# Reading the interface between a minibinder and a diguanylate cyclase

The binder covered a mostly helical surface of its target, a diguanylate cyclase. Leucine, valine and phenylalanine side chains formed a hydrophobic strip there, flanked by polar and charged residues. The 76-residue minibinder laid two helices along it.

Target sequence: MNSNLTSAELAVISEIEATSSLLRLVTRLTGLRFAAIAKVTDSSWTACAVYDEINFGLEPGHELKLEATLCNELRQHRQPIVINELATDAVYAEHPVPKLYGFQSYFSLPIVFPNGDFFGTLCGLDTLPAQLDDHDTLDTLKVFCTLIASTLYAHYQLQEIQEVTA

Starting binder sequence: MKREELEKQEKFEEEQLEEYEEDFELFEEIMKRSGNKIDEEIFEEMEDIFRFAIKRNLRVIEAIEEILEEMEEEEN

Predicted starting complex, target first:
Amino acid sequence: MNSNLTSAELAVISEIEATSSLLRLVTRLTGLRFAAIAKVTDSSWTACAVYDEINFGLEPGHELKLEATLCNELRQHRQPIVINELATDAVYAEHPVPKLYGFQSYFSLPIVFPNGDFFGTLCGLDTLPAQLDDHDTLDTLKVFCTLIASTLYAHYQLQEIQEVTA
Amino acid sequence: MKREELEKQEKFEEEQLEEYEEDFELFEEIMKRSGNKIDEEIFEEMEDIFRFAIKRNLRVIEAIEEILEEMEEEEN
Repeated sequence: MNSNLTSAELAVISEIEATSSLLRLVTRLTGLRFAAIAKVTDSSWTACAVYDEINFGLEPGHELKLEATLCNELRQHRQPIVINELATDAVYAEHPVPKLYGFQSYFSLPIVFPNGDFFGTLCGLDTLPAQLDDHDTLDTLKVFCTLIASTLYAHYQLQEIQEVTA
Repeated sequence: MKREELEKQEKFEEEQLEEYEEDFELFEEIMKRSGNKIDEEIFEEMEDIFRFAIKRNLRVIEAIEEILEEMEEEEN
């Protein structure tokens, strides 16, 4: 059992995905064939929602070791990671994580609550190169991250309020 | 939870509604200048995402207003 991802968090994120097809939109906007929302803590990376056209094999609730993901770095610096083509990427070409999963293109963006607390990432990847560093695409993906974060945050606020009045 | 804390939280939620409007306007601008990147179907689904987020935020505001109303009744 993944103790860091609550049933409520999974339900809210699943409702967002079911209502809006957000991850499908991500794949259409980026051209990538895999996208996911993940909760990321100091010890774990846990899939919350997945849209997978390449049989990557990840399903909601599955956990990866944080060290086996690029999100390990992102949790610390909170800056986007964008890789158009791994083979020519100045920073990541020799990094062990992309080799472990076999991707050539990748992005991850931080999902940060309105109060500044870090929740996790919106990420996507493909075994083919892509052009991900377009400003309009990144701005749109950042809006998606804000919407995910704000919806989750509103859920926590509503629960807190309801507990006070119960 | 004190009245002042709830009123501050309500103001925060109202500011979040303004941010949703700003984000949607940004998306509309991206749609206009992107040519064929964002088609009508994508735009419609983005509208649905914004409506969903706004509805959740409004539920928080309604819950706060109910508590504030109960506090006034108890004070009187």

Every structure here was predicted, and every verdict on binding was computed from those structures rather than measured.

At the start, binder Met46, Ile49 and Phe50 covered the strip around target Leu22, Leu25, Val143, Phe144 and Leu147. Salt bridges joined binder Glu41 and Glu45 to target Arg24, binder Arg33 to target Asp136, and binder Arg56 to target Glu15. Each round introduced mutations into the incumbent, the best binder design so far.

## Round 1: Ile42Val and Phe52His

With Ile42Val and Phe52His, predicted binding came out weaker than for the incumbent. In the binder's second helix, Ile42 had rested against target Leu25 and Arg28, and Phe52 against target Glu15, Ile16, Thr19 and Thr151. The variant could not be placed reliably, so its contacts were unknown. Valine is shorter and histidine more polar than the residues they replaced, so either may have reduced hydrophobic packing.

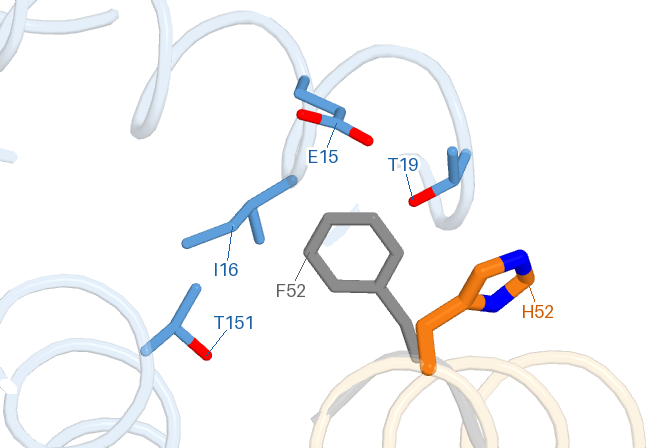
Phe52His beside target Glu15, Ile16, Thr19 and Thr151, with the old side chain gray, the new one orange and target residues blue. Dashes in these pictures mark polar contacts in a single prediction; some don't hold up in repeat predictions, and the text doesn't count them.

## Round 2: Phe12Leu

In a word, the prediction for Phe12Leu was neutral. Phe12, in the first helix, had leaned on target Pro114 and Tyr153, which the smaller leucine only grazed. New contacts elsewhere may have compensated: binder Gln16 hydrogen-bonded to target Ser150, while binder Gln9 and Ala63 met target Gln157 and Ile161, respectively. The starting design remained the incumbent.

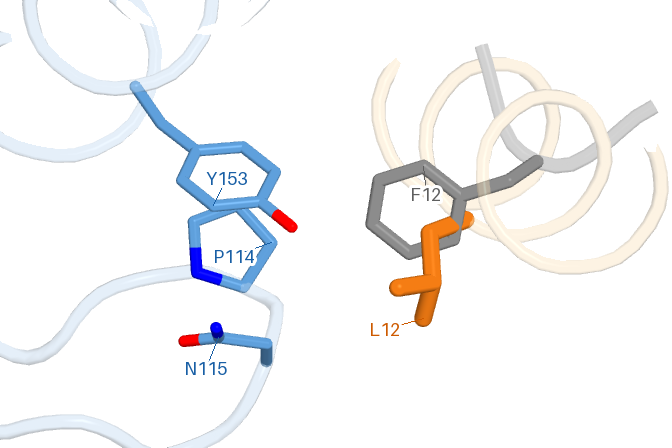
Phe12Leu with target Pro114, Asn115 and Tyr153.

## Round 3: Glu45Met, Asp48Ile and Phe52His

Computed against the incumbent, Glu45Met, Asp48Ile and Phe52His were together negative for binding. All lay in the second helix, where Asp48 had made no lasting target contact. No dependable complex emerged, but methionine could not have kept Glu45's salt bridge to target Arg24, and histidine again replaced a well-packed phenyl ring. Either offered a plausible cause.

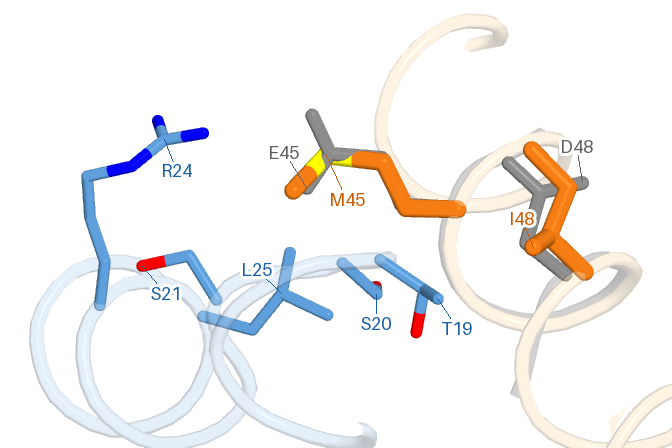
Glu45Met and Asp48Ile near target Thr19, Ser20, Ser21, Arg24 and Leu25.

## Round 4: Glu45Met and Val60Met

Incorporating Glu45Met and Val60Met was predicted to reduce affinity. The charge facing target Arg24 was again removed. Farther along the second helix, compact Val60 had fitted against target Ala154, Gln157 and Leu158, where a longer methionine might have been crowded. The binder's placement was uncertain, and the two effects could not be separated.

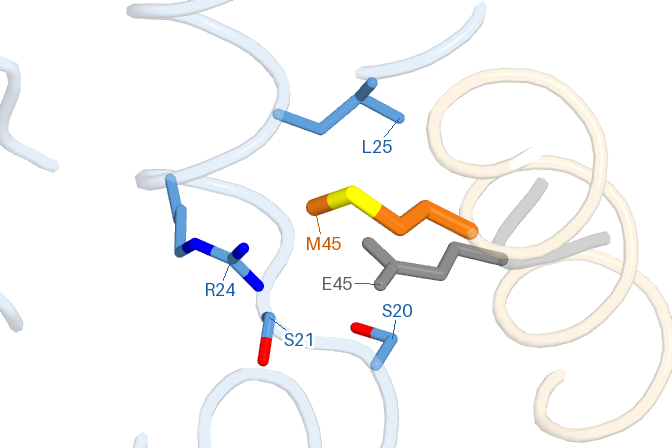
Glu45Met with target Ser20, Ser21, Arg24 and Leu25.

## Round 5: Lys37Tyr and Glu45Lys

The model said that Lys37Tyr and Glu45Lys greatly weakened the interface. Lys37, in the loop between the binder's helices, had only brushed target Leu29, Asp134 and Thr137. Glu45Lys reversed a charge that had paired with target Arg24. Repulsion was therefore a reasonable suspect, although there was no trustworthy structure and the bulky tyrosine could also have contributed.

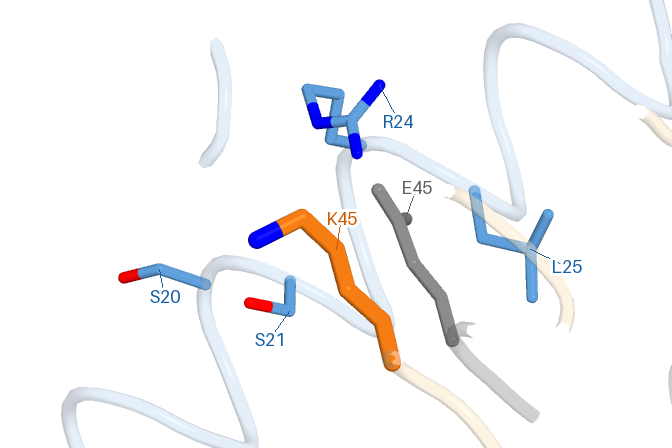
Glu45Lys with target Ser20, Ser21, Arg24 and Leu25.

## Round 6: Gln16Met, Ile30Met and Ile49Asp

In this model, Gln16Met, Ile30Met and Ile49Asp appeared to leave the design far worse at binding. In the first helix, Gln16 had touched target Pro114, and Ile30 target Asp136. Binder Ile49 had nestled among target Ser20, Leu22, Phe144 and Leu147. Burying a carboxylate among nonpolar groups strips away its water without supplying a partner, which may explain why no convincing bound arrangement appeared, though Ile49Asp was never tried alone.

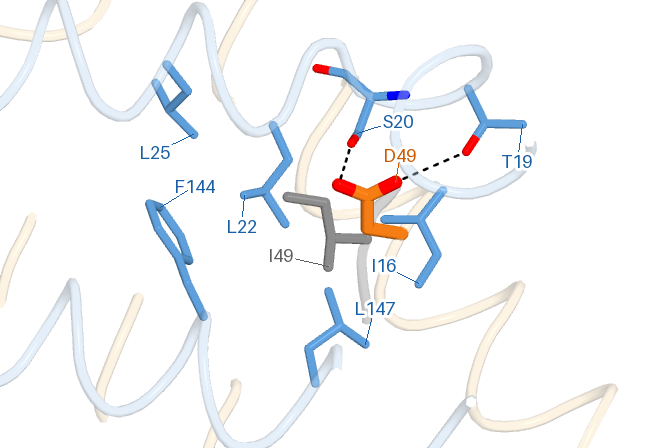
Ile49Asp among target residues including Leu22, Phe144 and Leu147.

## Round 7: Ile30His and Ile64Phe

With Ile30His and Ile64Phe, modelled binding came out far weaker than for the incumbent. Ile30 had lain against target Asp136, and Ile64, late in the second helix, against target Ile161. Rigid rings may have fitted poorly where branched aliphatic chains had sat, but the predicted complex was too uncertain to show this.

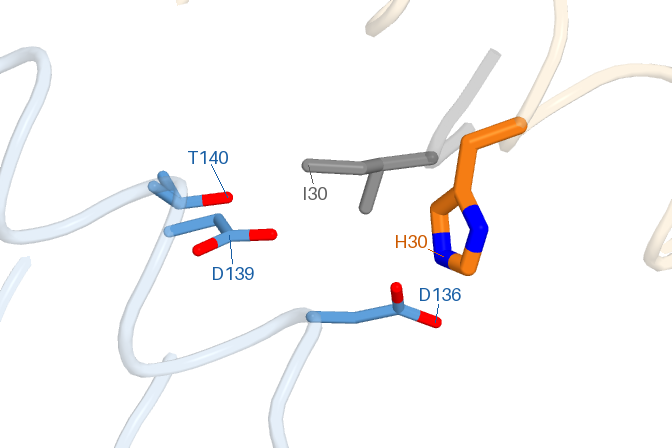
Ile30His beside target Asp136, Asp139 and Thr140.

## Round 8: Glu41Lys and Val60Met

The one-word forecast for Glu41Lys and Val60Met was worse. Lysine put a positive charge where the second helix had offered target Arg24 another acidic partner, and methionine again replaced the valine beside target Ala154. Repulsion or crowding could have been responsible; without a reliable placement, both remained inferences. The starting design still stood.

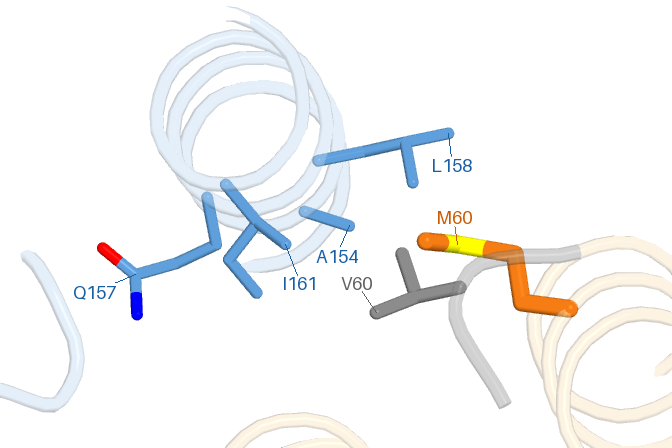
Val60Met with target Ala154, Gln157, Leu158 and Ile161.

## Round 9: Tyr20Asn, Ile30Leu and Arg56Met

Set against the incumbent, Tyr20Asn, Ile30Leu and Arg56Met were computed to be strongly positive for binding. In the first helix, Asn20 traded tyrosine's packing against target Leu147 and Ser150 for a hydrogen bond to that serine. Leu30 kept the contact with target Asp136 and also reached Asp139 and Thr140. In the second helix, Met56 gave up the salt bridge to target Glu15 and settled against Ala154 and His155.

Elsewhere, binder Leu26 gained target Val143 and binder Phe27 gained target Leu25 and Phe144, while binder Ile38 left target Leu29. This suggested that the first helix sat more snugly on the hydrophobic strip. No single mutation could take the credit, and all three were carried forward.

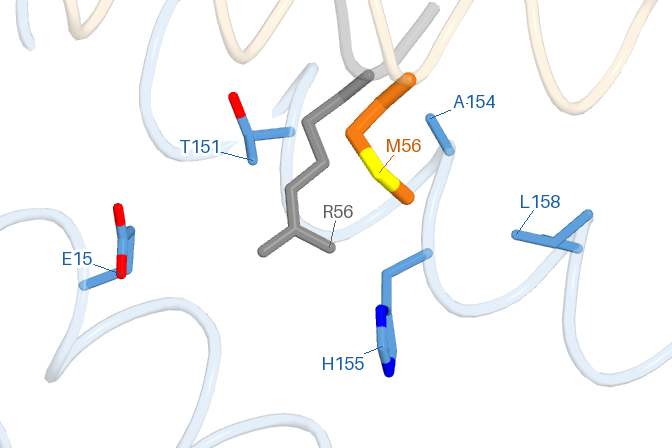
Arg56Met with target Glu15, Thr151, Ala154, His155 and Leu158.

## Round 10: Leu26Tyr and Glu45Asp

Adding Leu26Tyr and Glu45Asp lowered the expected affinity. Tyr26, in the first helix, touched target Val143 as leucine had. Asp45 retained the packing and hydrogen bond that Glu45 now made with target Ser21, but lost the salt bridge to Arg24, probably because aspartate is one carbon shorter. Binder Leu30 also lost target Asp136 and Asp139, and binder Met31 lost target Leu29. A new salt bridge from binder Asp39 to target Arg28 apparently did not make up the difference.

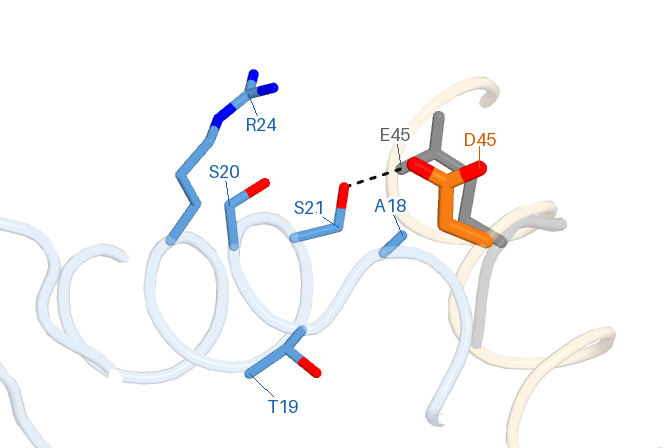
Glu45Asp near target residues including Ser21 and Arg24.

## Round 11: Lys2Tyr, Leu30Phe and Phe50Tyr

According to the model, Lys2Tyr, Leu30Phe and Phe50Tyr severely weakened the interface. Lys2, at the binder's amino end, had scarcely reached target Val164. Phenylalanine may have been too bulky for Leu30's place against target Asp136, Asp139 and Thr140, while Tyr50 added a hydroxyl where Phe50 had met nonpolar target Val143 and Leu147. The variant found no well-defined position to confirm either idea.

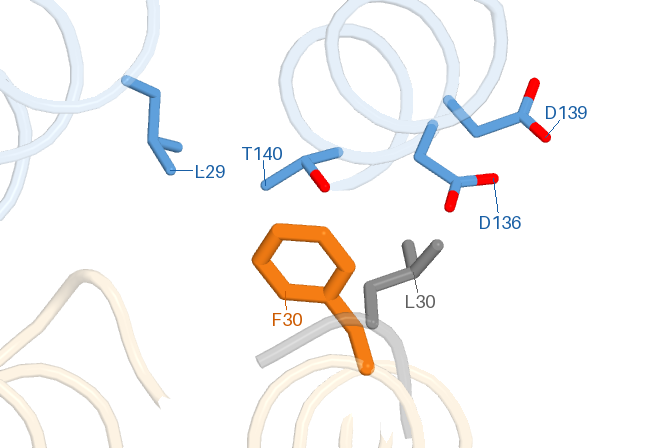
Leu30Phe, laid onto the earlier design's pose, with target Leu29, Asp136, Asp139 and Thr140.

## Round 12: Phe12Leu

In this model, Phe12Leu appeared to make the design better at binding. Leucine preserved the packing against target Pro114 and Tyr153 and added Asn115. Binder Met1, Glu19 and Met56 also picked up target Glu160, Thr146 and Leu158, respectively. The mutation was kept. Its neutral showing in round 2 illustrated how a substitution's effect can depend on the rest of the sequence.

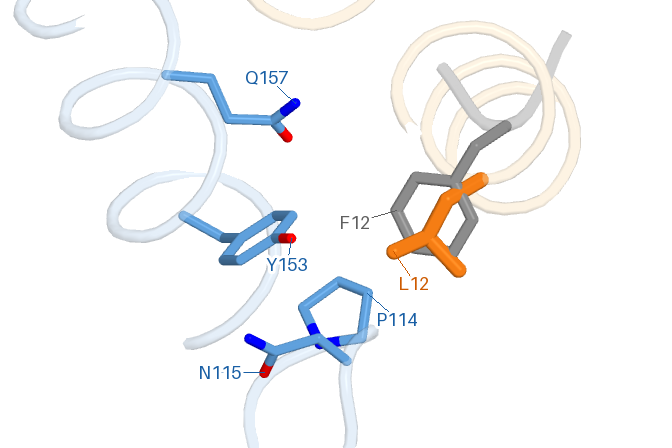
Phe12Leu with target Pro114, Asn115, Tyr153 and Gln157.

## Round 13: Arg33Asp and Ile64Val

With Arg33Asp and Ile64Val, predicted binding fell far below the incumbent's. Late in the first helix, Asp33 lost arginine's salt bridge to target Asp136 and found no steady partner, as might be expected of two acids. The shortened Val64 only skimmed target Ile161. Binder Phe27 also lost target Leu25 and Phe144, and binder Leu30 lost target Asp139, suggesting that the disturbance spread into the hydrophobic center.

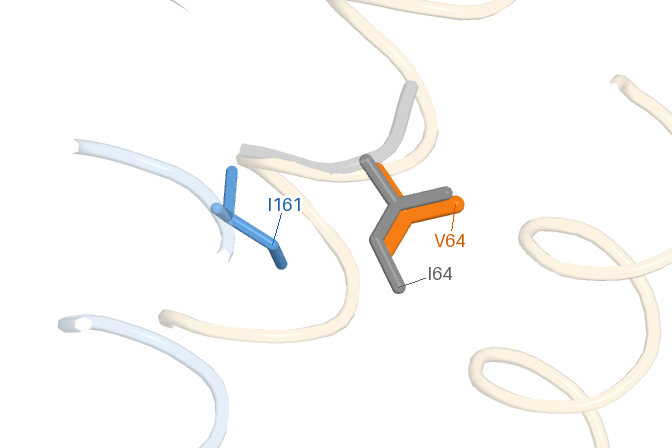
Ile64Val beside target Ile161.

## Round 14: Glu19Arg

Summed up in a word, the computed effect of Glu19Arg was neutral. At this first-helix position, both side chains rested against target Thr146, an uncharged residue that presumably had little preference between their charges. The incumbent was retained.

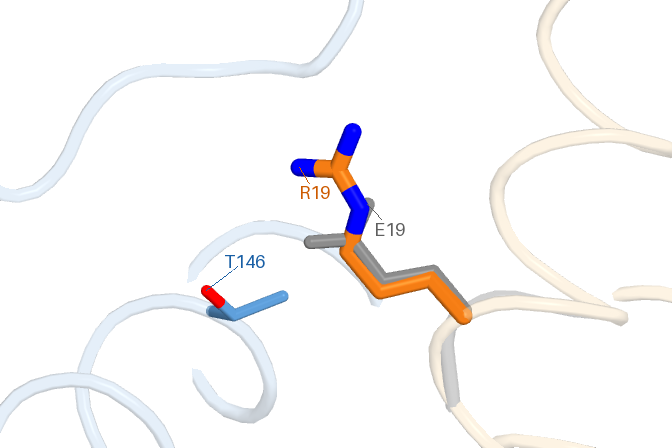
Glu19Arg beside target Thr146.

## Round 15: Glu13Gln and Glu19Arg

Computed against the incumbent, Glu13Gln with Glu19Arg was positive for binding. Arg19 now hydrogen-bonded to target Thr146 as well as lying against it. Gln13, like the glutamate before it, made only glancing contact with target Tyr153, Ala154 and Gln157. One helical turn away, however, binder Gln9 gained hydrogen bonds to target Tyr153 and Gln157 and packed against that tyrosine, while binder Met56 lost target Leu158.

Because Glu19Arg alone had been neutral, Glu13Gln seemed to matter, by itself or together with the arginine. Removing its charge may have helped Gln9 settle. Both mutations were carried forward.

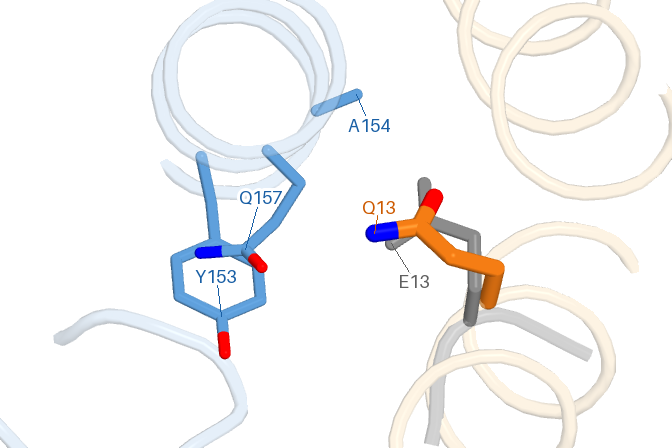
Glu13Gln with target Tyr153, Ala154 and Gln157.

## Round 16: Ser34Arg

Incorporating Ser34Arg was predicted to leave affinity about unchanged. Ser34, at the end of the first helix, had no persistent target contact, whereas arginine reached target Leu29. That contact may have been too slight to repay restraining a long, flexible side chain, and the mutation was not kept.

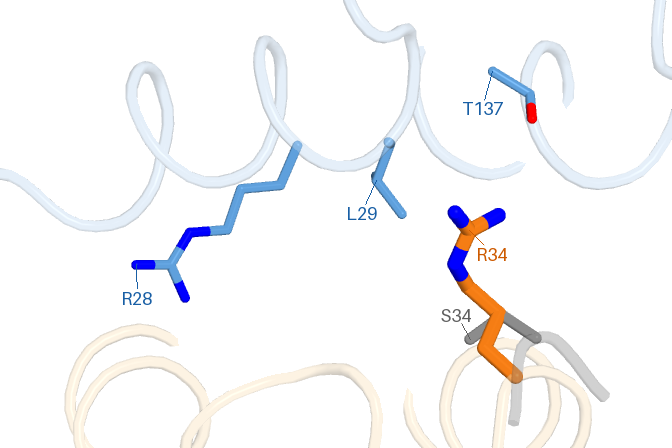
Ser34Arg with target Arg28, Leu29 and Thr137.

## What the predictions favored

The best design came from round 15 and carried Phe12Leu, Glu13Gln, Glu19Arg, Tyr20Asn, Ile30Leu and Arg56Met. Its interface was confidently modelled, and its predicted binding was far better than the starting design's.

Final binder sequence: MKREELEKQEKLQEEQLERNEEDFELFEELMKRSGNKIDEEIFEEMEDIFRFAIKMNLRVIEAIEEILEEMEEEEN

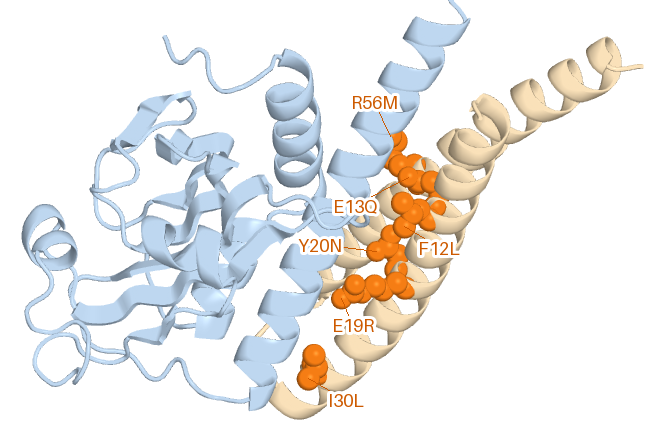
The whole final complex, with the target pale blue, the binder pale orange and side chains that differ from the start as orange spheres.

The predictions favored a hydrophobic center, with binder Phe27, Met46, Ile49 and Phe50 covering the strip around target Leu25, Val143, Phe144 and Leu147. Binder Phe52, Met56, Val60 and Ile64 extended the nonpolar packing along the second helix, and leucine suited positions 12 and 30 in the final background. Around these, the favored design paired binder Glu45 with target Arg24 and binder Arg33 with target Asp136, and offered hydrogen bonds through Gln9, Arg19 and Asn20, with a neutral Gln13 nearby.

Every setback involved several mutations, so the warnings were tentative. The predictions argued against charged or more polar groups at binder positions 49, 50 and 52, rings at 30, and changes of size at 60 and 64. They also disfavored reversing the charge at 33 or 41, and every variant that gave up the glutamate at 45.